A site that mixes exposed hydrocarbon with charged side chains and open backbone asks a binder to cover the first without stranding the others away from water. The target here, an antibiotic biosynthesis monooxygenase, presents such a surface across its strands, helices and a long loop. The binder is a helical miniprotein of 78 residues.

Target sequence: MITVSNRIPVHPDHSEAFEKRFQERLGLVDKMDGFIAYRLLRPTKEDQPYVVLTFWESEEKFRAWTSSDEFREQHKKERTLGPEAFTGPVQLEVHEIAQESGATLS

Starting binder: SLKEELIKFLKSEGERVGKALMKDGNSKEAKEAFEEFIEILEEVLKEAKDDKELKRVASNVLNTLYMTYDLVGEDDNQ

A model of the two together, with the target as the first chain:
């Protein structure tokens, strides 16, 4: 199981508009083989980004999504905020879950 | 090696295109640069076969560019 984090630095003045964009999810990624879960993480400090966090069964399943027609189709249908809403570039991080404990968060 | 040079190119070109999108994602130049480079990335993914490092780099760049493009462009709803 892996996590994929798209780290998105958003101007505080645009936070509500940004979250509204992600309030409605396209059903394309949710239907992909190997997709587990999605979370939108709001920064708790001014210098931290939003994180679009997804959980996948494997790196191979995530990579298959990025190469799919469904991936391209989802991006064609999303609304945008313009460059003024952001304070820096999108950055991608991928992690393996090495340890876990506690209750299921679903 | 040629693989190391390809990886270096994918990363640096990804940064250049990403910066162009962030500057003016609706310009003809930024959109054309994005579309042209996406085609290159997709071809690299197609040709990478069992090369996990090359796939990972190309997939990462592809993901960040699509996310950037979707976030900084204006939609058609005028």

All structures are computed, and each mutation's effect is inferred from a model's assessment of the interface, not measured.

The binder initially lies against the target mainly through its third helix. Each variant is made from, and compared with, the baseline, meaning the best design so far. Its mutations are carried forward only if it improves on that design.

The first variant changes glutamate 42 to phenylalanine in helix 2 and aspartate 75 to tryptophan in the tail, and predicted affinity rises. Position 42 trades a salt bridge with target Arg72 for packing against that residue and Ser67, while binder Glu39 takes over the bridge. The tryptophan lies along target His75, Lys76 and Lys77 and hydrogen-bonds to the His75 backbone, where aspartate only grazed the loop. Either added surface could explain the gain, and both mutations enter the baseline.

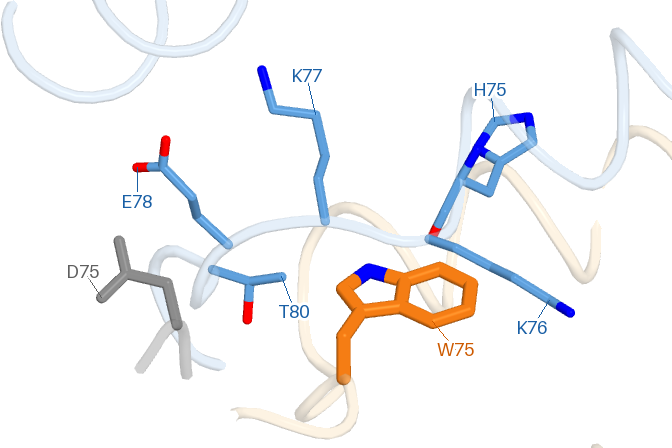
Aspartate 75 to tryptophan, with the old binder laid onto the new pose, the old side chain gray, the new one orange and target residues, including His75, Lys76 and Lys77, blue. In every panel, a dashed line is a polar contact in that particular model; the text goes by what most predictions agree on, which may be fewer bonds.

Changing tyrosine 66 to isoleucine and methionine 67 to histidine, both in helix 3, is predicted to impair binding. Isoleucine keeps target Phe71 but loses Arg72 and His75. Histidine gives up methionine's contacts with target Asn6, Ile8 and Phe22, a largely nonpolar patch that probably suits a polar ring less well.

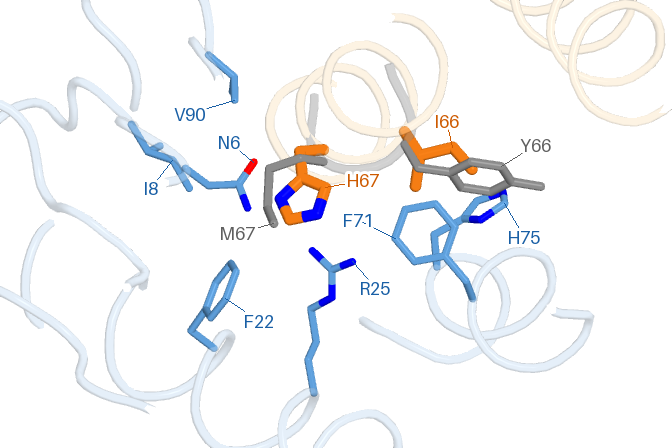
Methionine 67 to histidine and tyrosine 66 to isoleucine, near target Ile8, Phe22 and Phe71.

With asparagine 60 changed to isoleucine and methionine 67 to phenylalanine, predicted affinity falls sharply. Isoleucine packs against target Leu92 and Val94 but cannot keep the hydrogen bond to Arg63. Phenylalanine retains methionine's partners and adds target Val52, so the cost may lie in the lost bond or in accommodating a rigid ring.

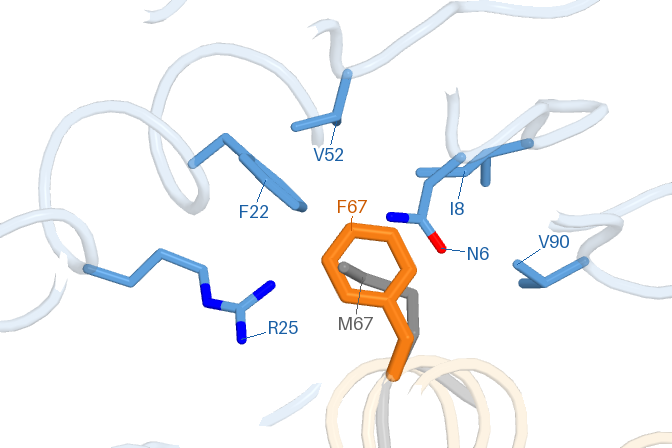
Methionine 67 to phenylalanine, among target Ile8, Phe22, Val52 and Val90.

A variant taking asparagine 63 to tryptophan and aspartate 70 to glutamine, both in helix 3, greatly underperforms in silico. Tryptophan reaches target Phe62, Trp65 and Phe71 but forfeits a hydrogen bond to Asn6. Glutamine replaces a salt bridge to target Arg21 with a hydrogen bond to Arg25. The added aromatic contact apparently cannot offset crowding or the lost polar pairing.

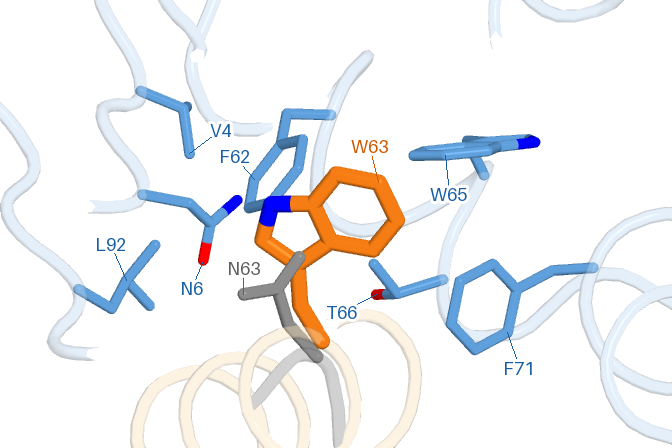
Asparagine 63 to tryptophan, beside target Asn6, Phe62, Trp65 and Phe71.

Mutating asparagine 60 to glutamate, leucine 62 to isoleucine and tyrosine 66 to tryptophan lowers predicted affinity. Positions 62 and 66 keep their partners, which directs suspicion to the glutamate. It loses the hydrogen bond to target Arg63 and brings its negative charge close to target Glu59.

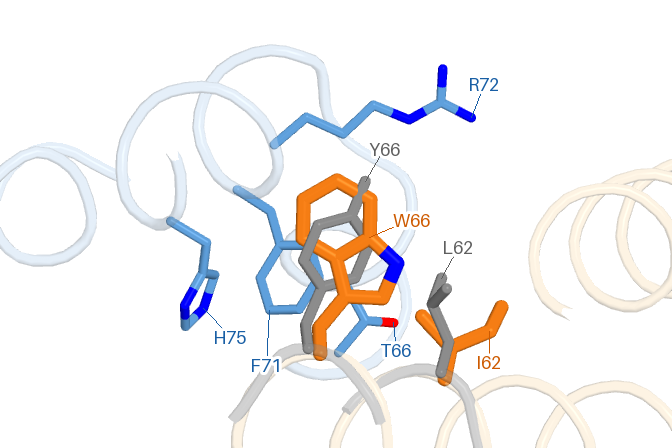
Tyrosine 66 to tryptophan and leucine 62 to isoleucine, with target Phe71, Arg72 and His75.

Serine 59 to aspartate, leucine 62 to valine and valine 72 to glutamate, all in helix 3, are together predicted to impair binding severely. The model finds no reliable placement, so the new contacts are unknown. In the baseline, Ser59 hydrogen-bonds to target Arg63 and Thr66, and Val72 rests against target Gly82, Pro83 and Phe86. A carboxylate may be costly to bury at either site.

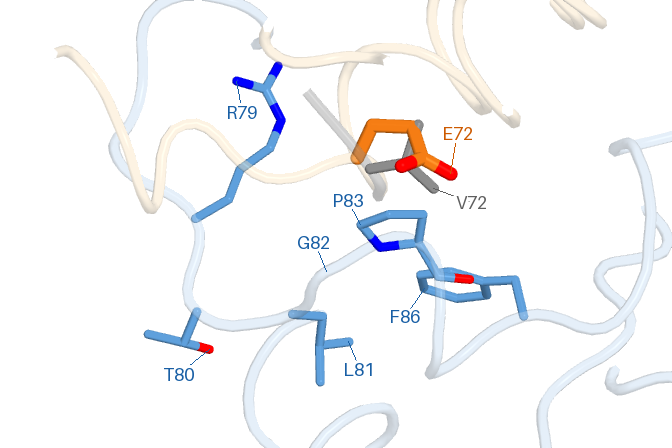
Valine 72 to glutamate, with target Gly82, Pro83 and Phe86.

When phenylalanine 42 goes to alanine, arginine 56 to lysine and serine 59 to threonine, predicted affinity falls steeply. Alanine no longer reaches target Ser67 or Arg72, and threonine, despite its hydroxyl, fails to reproduce serine's hydrogen bonds. Lysine preserves the salt bridge to target Glu59, making the other mutations the likelier causes.

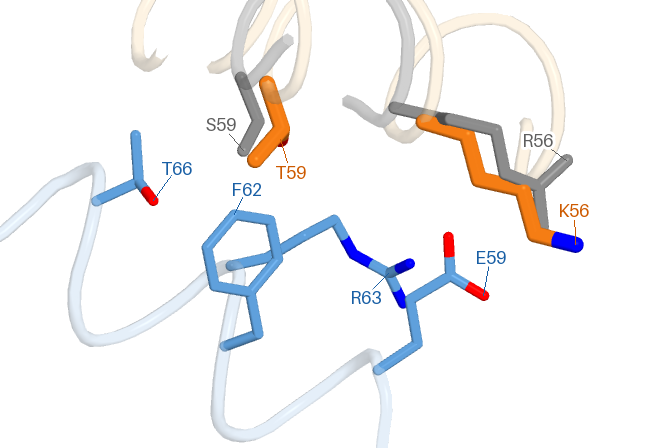
Serine 59 to threonine and arginine 56 to lysine, facing target Glu59, Arg63 and Thr66.

The combination of serine 12 to glutamate, glutamate 39 to lysine and tryptophan 75 to aspartate underperforms in silico. Position 12, in helix 1, has no lasting target contact in either form. The charge reversal at 39 removes the salt bridge to target Arg72, and aspartate surrenders tryptophan's hold on the target loop. These losses cannot be weighed separately here.

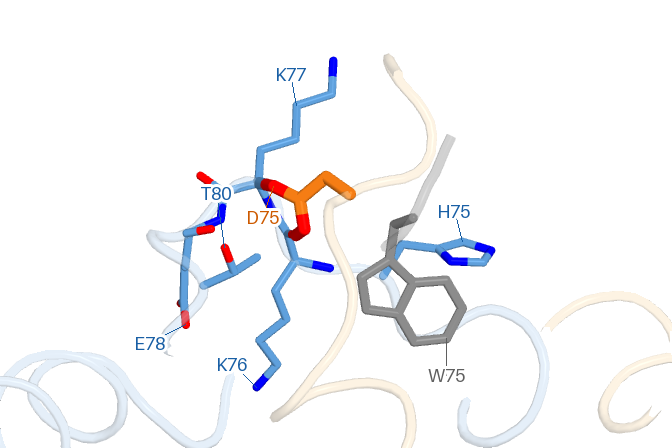
Tryptophan 75 to aspartate, near target His75, Lys76, Lys77 and Glu78.

Changing phenylalanine 42 to glutamine, arginine 56 to asparagine and leucine 71 to phenylalanine brings a large fall in predicted affinity. Glutamine loses target Ser67, and asparagine offers hydrogen bonds in place of the salt bridge to target Glu59. Near the end of helix 3, the new ring keeps leucine's nonpolar partners but loses backbone hydrogen bonds with target Thr80 and Leu81, perhaps because its bulk disturbs the loop.

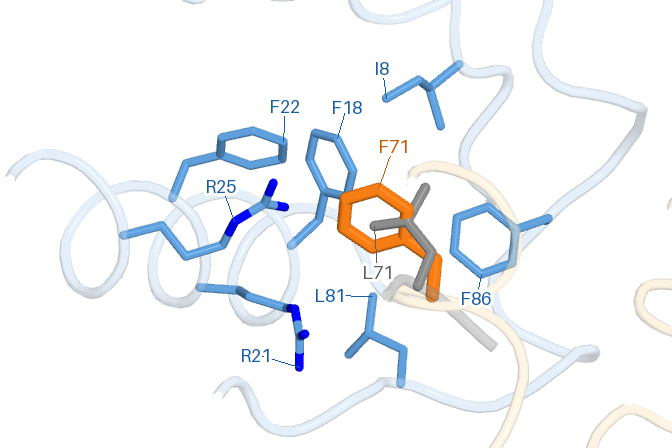
Leucine 71 to phenylalanine, among target Ile8, Phe18, Phe22 and Phe86.

Changing asparagine 63 to valine, tyrosine 66 to lysine and glycine 73 to alanine is predicted to improve binding. Valine gives up the hydrogen bond to target Asn6 and fits against Thr66 and Leu92. Lysine still lies on target Phe71 and now hydrogen-bonds to the backbone of Phe71 and Gln74, a plausible use for a long chain ending in a donor. Alanine, just past helix 3, loses glycine's bond to target Thr80, but the backbone of binder Asp70 now pairs with that residue. All three mutations join the baseline and share the credit.

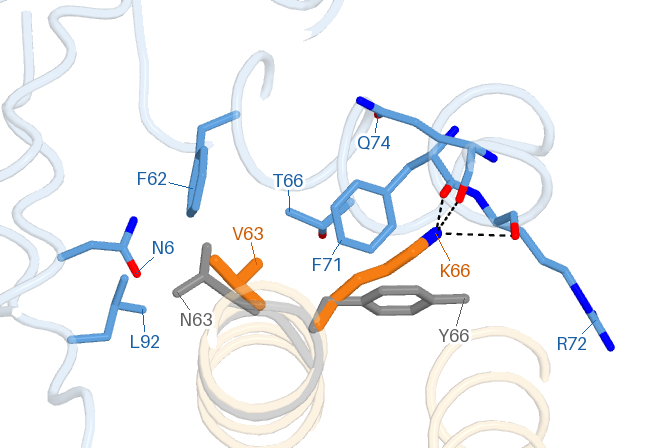
Asparagine 63 to valine and tyrosine 66 to lysine, with target Thr66, Phe71, Gln74 and Leu92.

Lysine 55 to valine with asparagine 60 to aspartate leaves predicted affinity essentially unchanged. Valine gains contact with target Arg63, and aspartate turns a hydrogen bond to that arginine into a salt bridge. Losses at target Arg79 and Thr80 may cancel these gains, and the baseline stands.

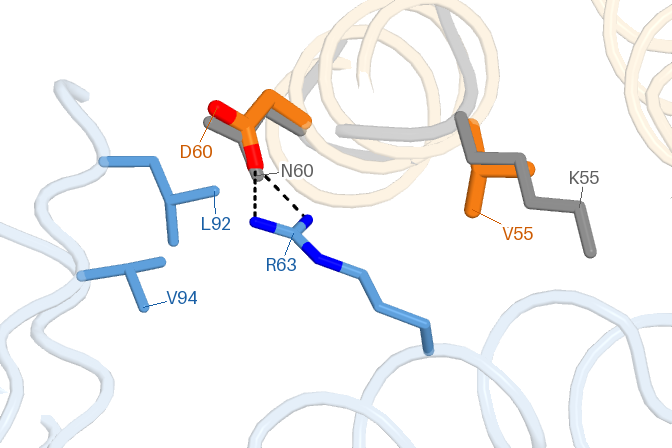
Asparagine 60 to aspartate and lysine 55 to valine, near target Arg63 and Leu92.

A variant carrying serine 59 to asparagine, valine 63 to threonine and aspartate 70 to glutamate underperforms by a wide margin in silico. Asparagine loses the hydrogen bond to target Arg63, and threonine loses packing with target Thr66. Glutamate keeps aspartate's current salt bridge to target Arg25, but drops the bonds to Thr80 and approaches the like-charged Glu78. Even modest substitutions seem able to upset this geometry.

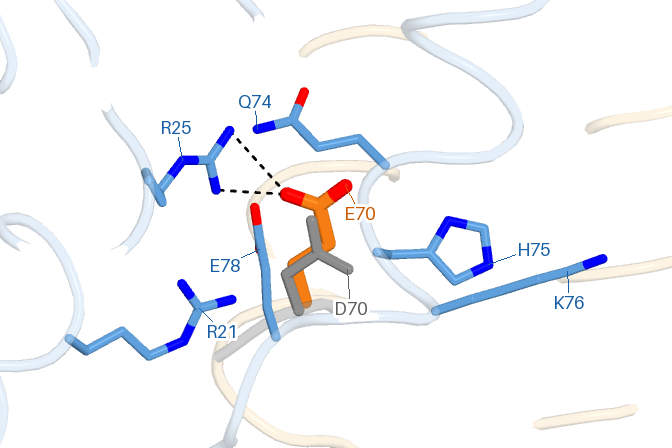
Aspartate 70 to glutamate, beside target Arg25, His75 and Glu78.

Mutating leucine 71 to methionine, valine 72 to alanine and glutamate 74 to methionine is predicted to impair binding greatly. The binder shifts, and position 71 loses target Ile8 and its backbone pairing with Thr80 and Leu81, meeting Phe18, Arg21 and Phe22 instead. Alanine only brushes target Pro83 and Phe86, and position 74 leaves target Arg79. Leucine and valine may together hold this end of the helix in register.

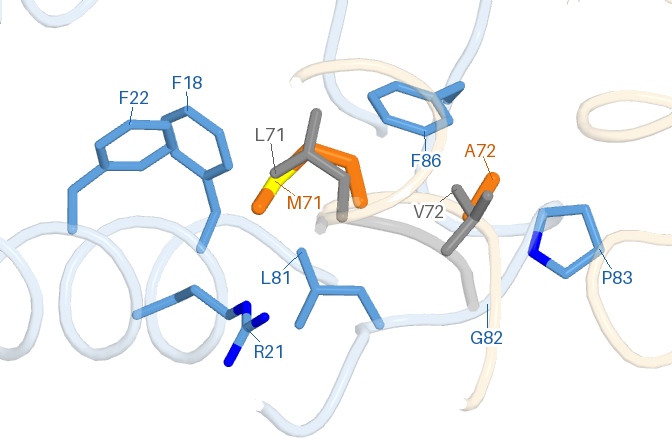
Leucine 71 to methionine and valine 72 to alanine, with target Phe22, Pro83 and Phe86.

With leucine 62 changed to alanine, tryptophan 75 to aspartate and asparagine 77 to aspartate, predicted affinity holds about level. Position 62 largely withdraws from target Phe71, and position 75 from target His75 and Lys76, while position 77 had little contact to lose. This packing appears dispensable in the present baseline, although the mutations are not adopted.

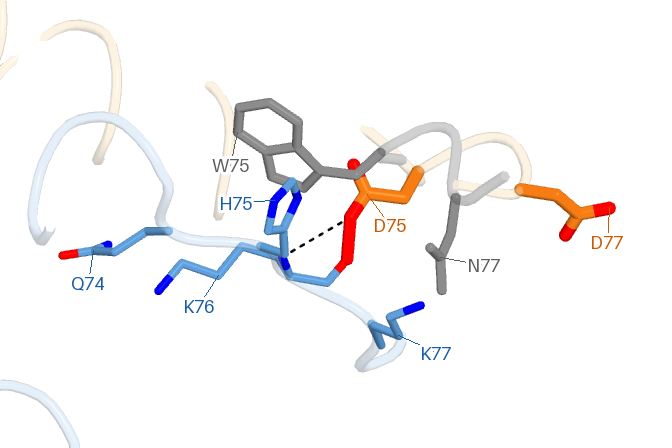
Tryptophan 75 to aspartate and asparagine 77 to aspartate, near target His75, Lys76 and Lys77.

Glutamate 39 to serine, lysine 66 to glycine and asparagine 77 to phenylalanine together send predicted affinity far down. Serine cannot maintain the salt bridge to target Arg72, and phenylalanine finds no stable partner. Glycine removes lysine's packing and its bonds to the target backbone, and may also loosen helix 3.

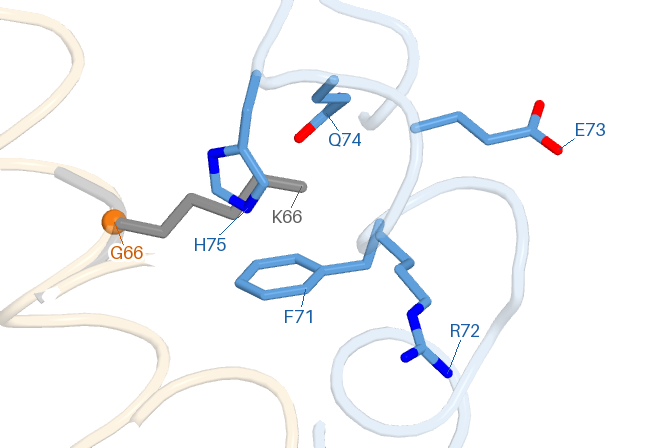
Lysine 66 to glycine, opposite target Phe71, Gln74 and His75.

With leucine 45 changed to lysine, aspartate 70 to valine and leucine 71 to glutamate, predicted affinity falls drastically. No dependable complex emerges, so any explanation rests on the old contacts. Binder Leu45, in helix 2, is peripheral, but valine cannot replace the salt bridge to target Arg25, and glutamate would put charge against target Ile8 and Phe86, probably at a heavy cost.

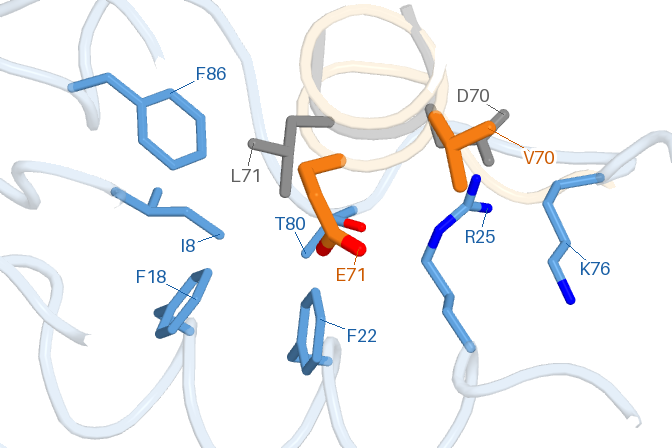
Leucine 71 to glutamate and aspartate 70 to valine, laid onto the earlier design's pose near target Ile8, Arg25 and Phe86.

A variant changing glutamate 39 to lysine and lysine 66 to glycine underperforms heavily in silico. The salt bridge from position 39 to target Arg72 disappears, as do the bonds from position 66 to the backbone of target Phe71 and Gln74. An earlier variant with Lys39 suffered less, which hints that glycine contributes much of the damage, though that comparison involves a different baseline.

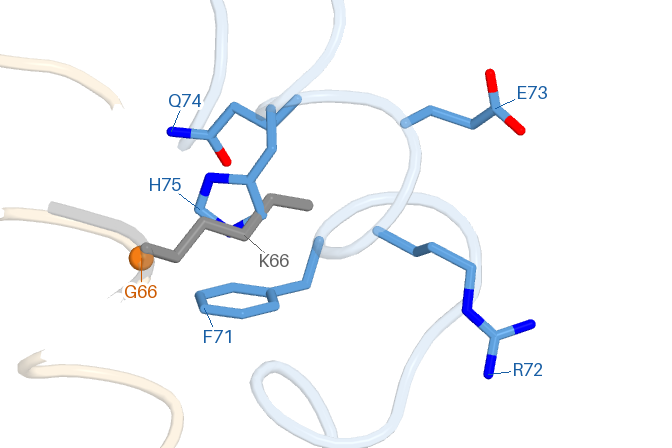
Lysine 66 to glycine, near target Phe71, Arg72 and Gln74.

Changing phenylalanine 42 to tyrosine and threonine 64 to tryptophan is predicted to impair binding. Tyrosine keeps target Arg72 but loses Phe71, possibly because its hydroxyl repositions the ring. On helix 3, tryptophan exchanges threonine's contact with target Val90 for one with Leu92. Either change could be responsible.

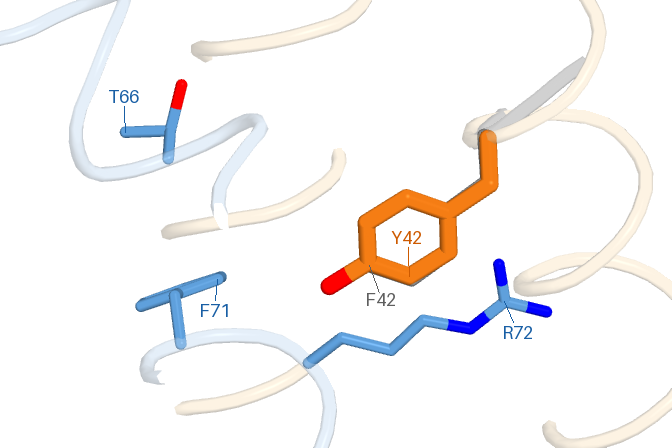
Phenylalanine 42 to tyrosine, beside target Phe71 and Arg72.

When glycine 18 goes to glutamine, asparagine 60 to aspartate and glutamate 74 to aspartate, predicted affinity rises. Glutamine reaches from helix 1 to hydrogen-bond with the backbone of target Val90, where glycine had no lasting contact. Asp74 stays against target Arg79 and adds a bond to its backbone, while Asp60 forms a salt bridge with target Arg63. Since Asp60 also appeared in a neutral variant, the new bonds to the backbone are plausible contributors. All three mutations are kept.

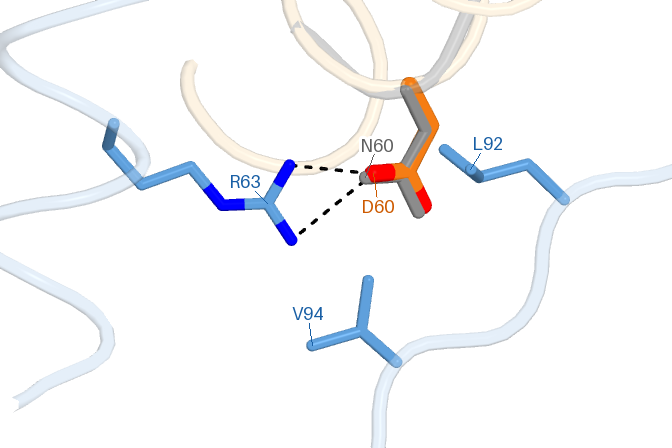
Asparagine 60 to aspartate, with target Arg63, Leu92 and Val94.

The design with Gln18, Asp60 and Asp74 is the best overall. It far outperforms the starting binder in silico, and its interface is modelled with confidence.

Final binder: SLKEELIKFLKSEGERVQKALMKDGNSKEAKEAFEEFIEILFEVLKEAKDDKELKRVASDVLVTLKMTYDLVADWDNQ

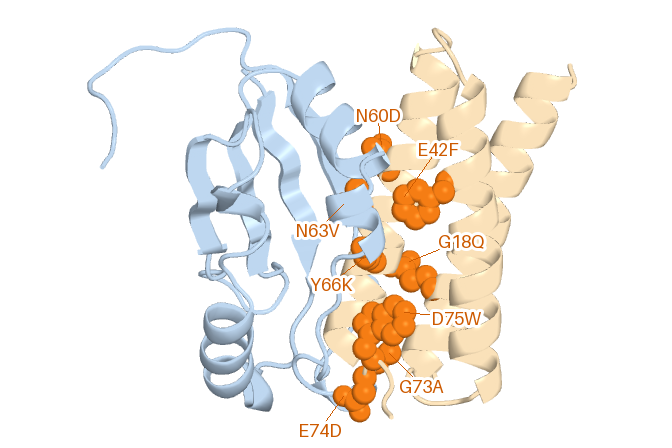
The final complex, with the target pale blue, the binder pale orange and side chains that differ from the start as orange spheres.

The predictions favor an interface carried by helix 3, with moderately sized nonpolar side chains: Val63 against target Leu92, Met67 against target Ile8 and Phe22, and Leu71 and Val72 around target Phe86. Binder Phe42 extends the packing to target Phe71 and Arg72. Around this core they favor a small hydrogen-bonding serine at 59, a short aspartate at 70, and complementary charges, with binder Glu39, Arg56 and Asp60 facing target Arg72, Glu59 and Arg63 respectively. The target's exposed backbone is met by binder Gln18, Lys66 and Asp74 and by the main chain at 70 and 71, while binder positions 62 and 75 appear more tolerant. Although no mutation is tested alone, the predictions argue against charge at 71 or 72, larger residues at 59, glycine at 66, and bulky rings at 63, 67 or 71, even where they add contact.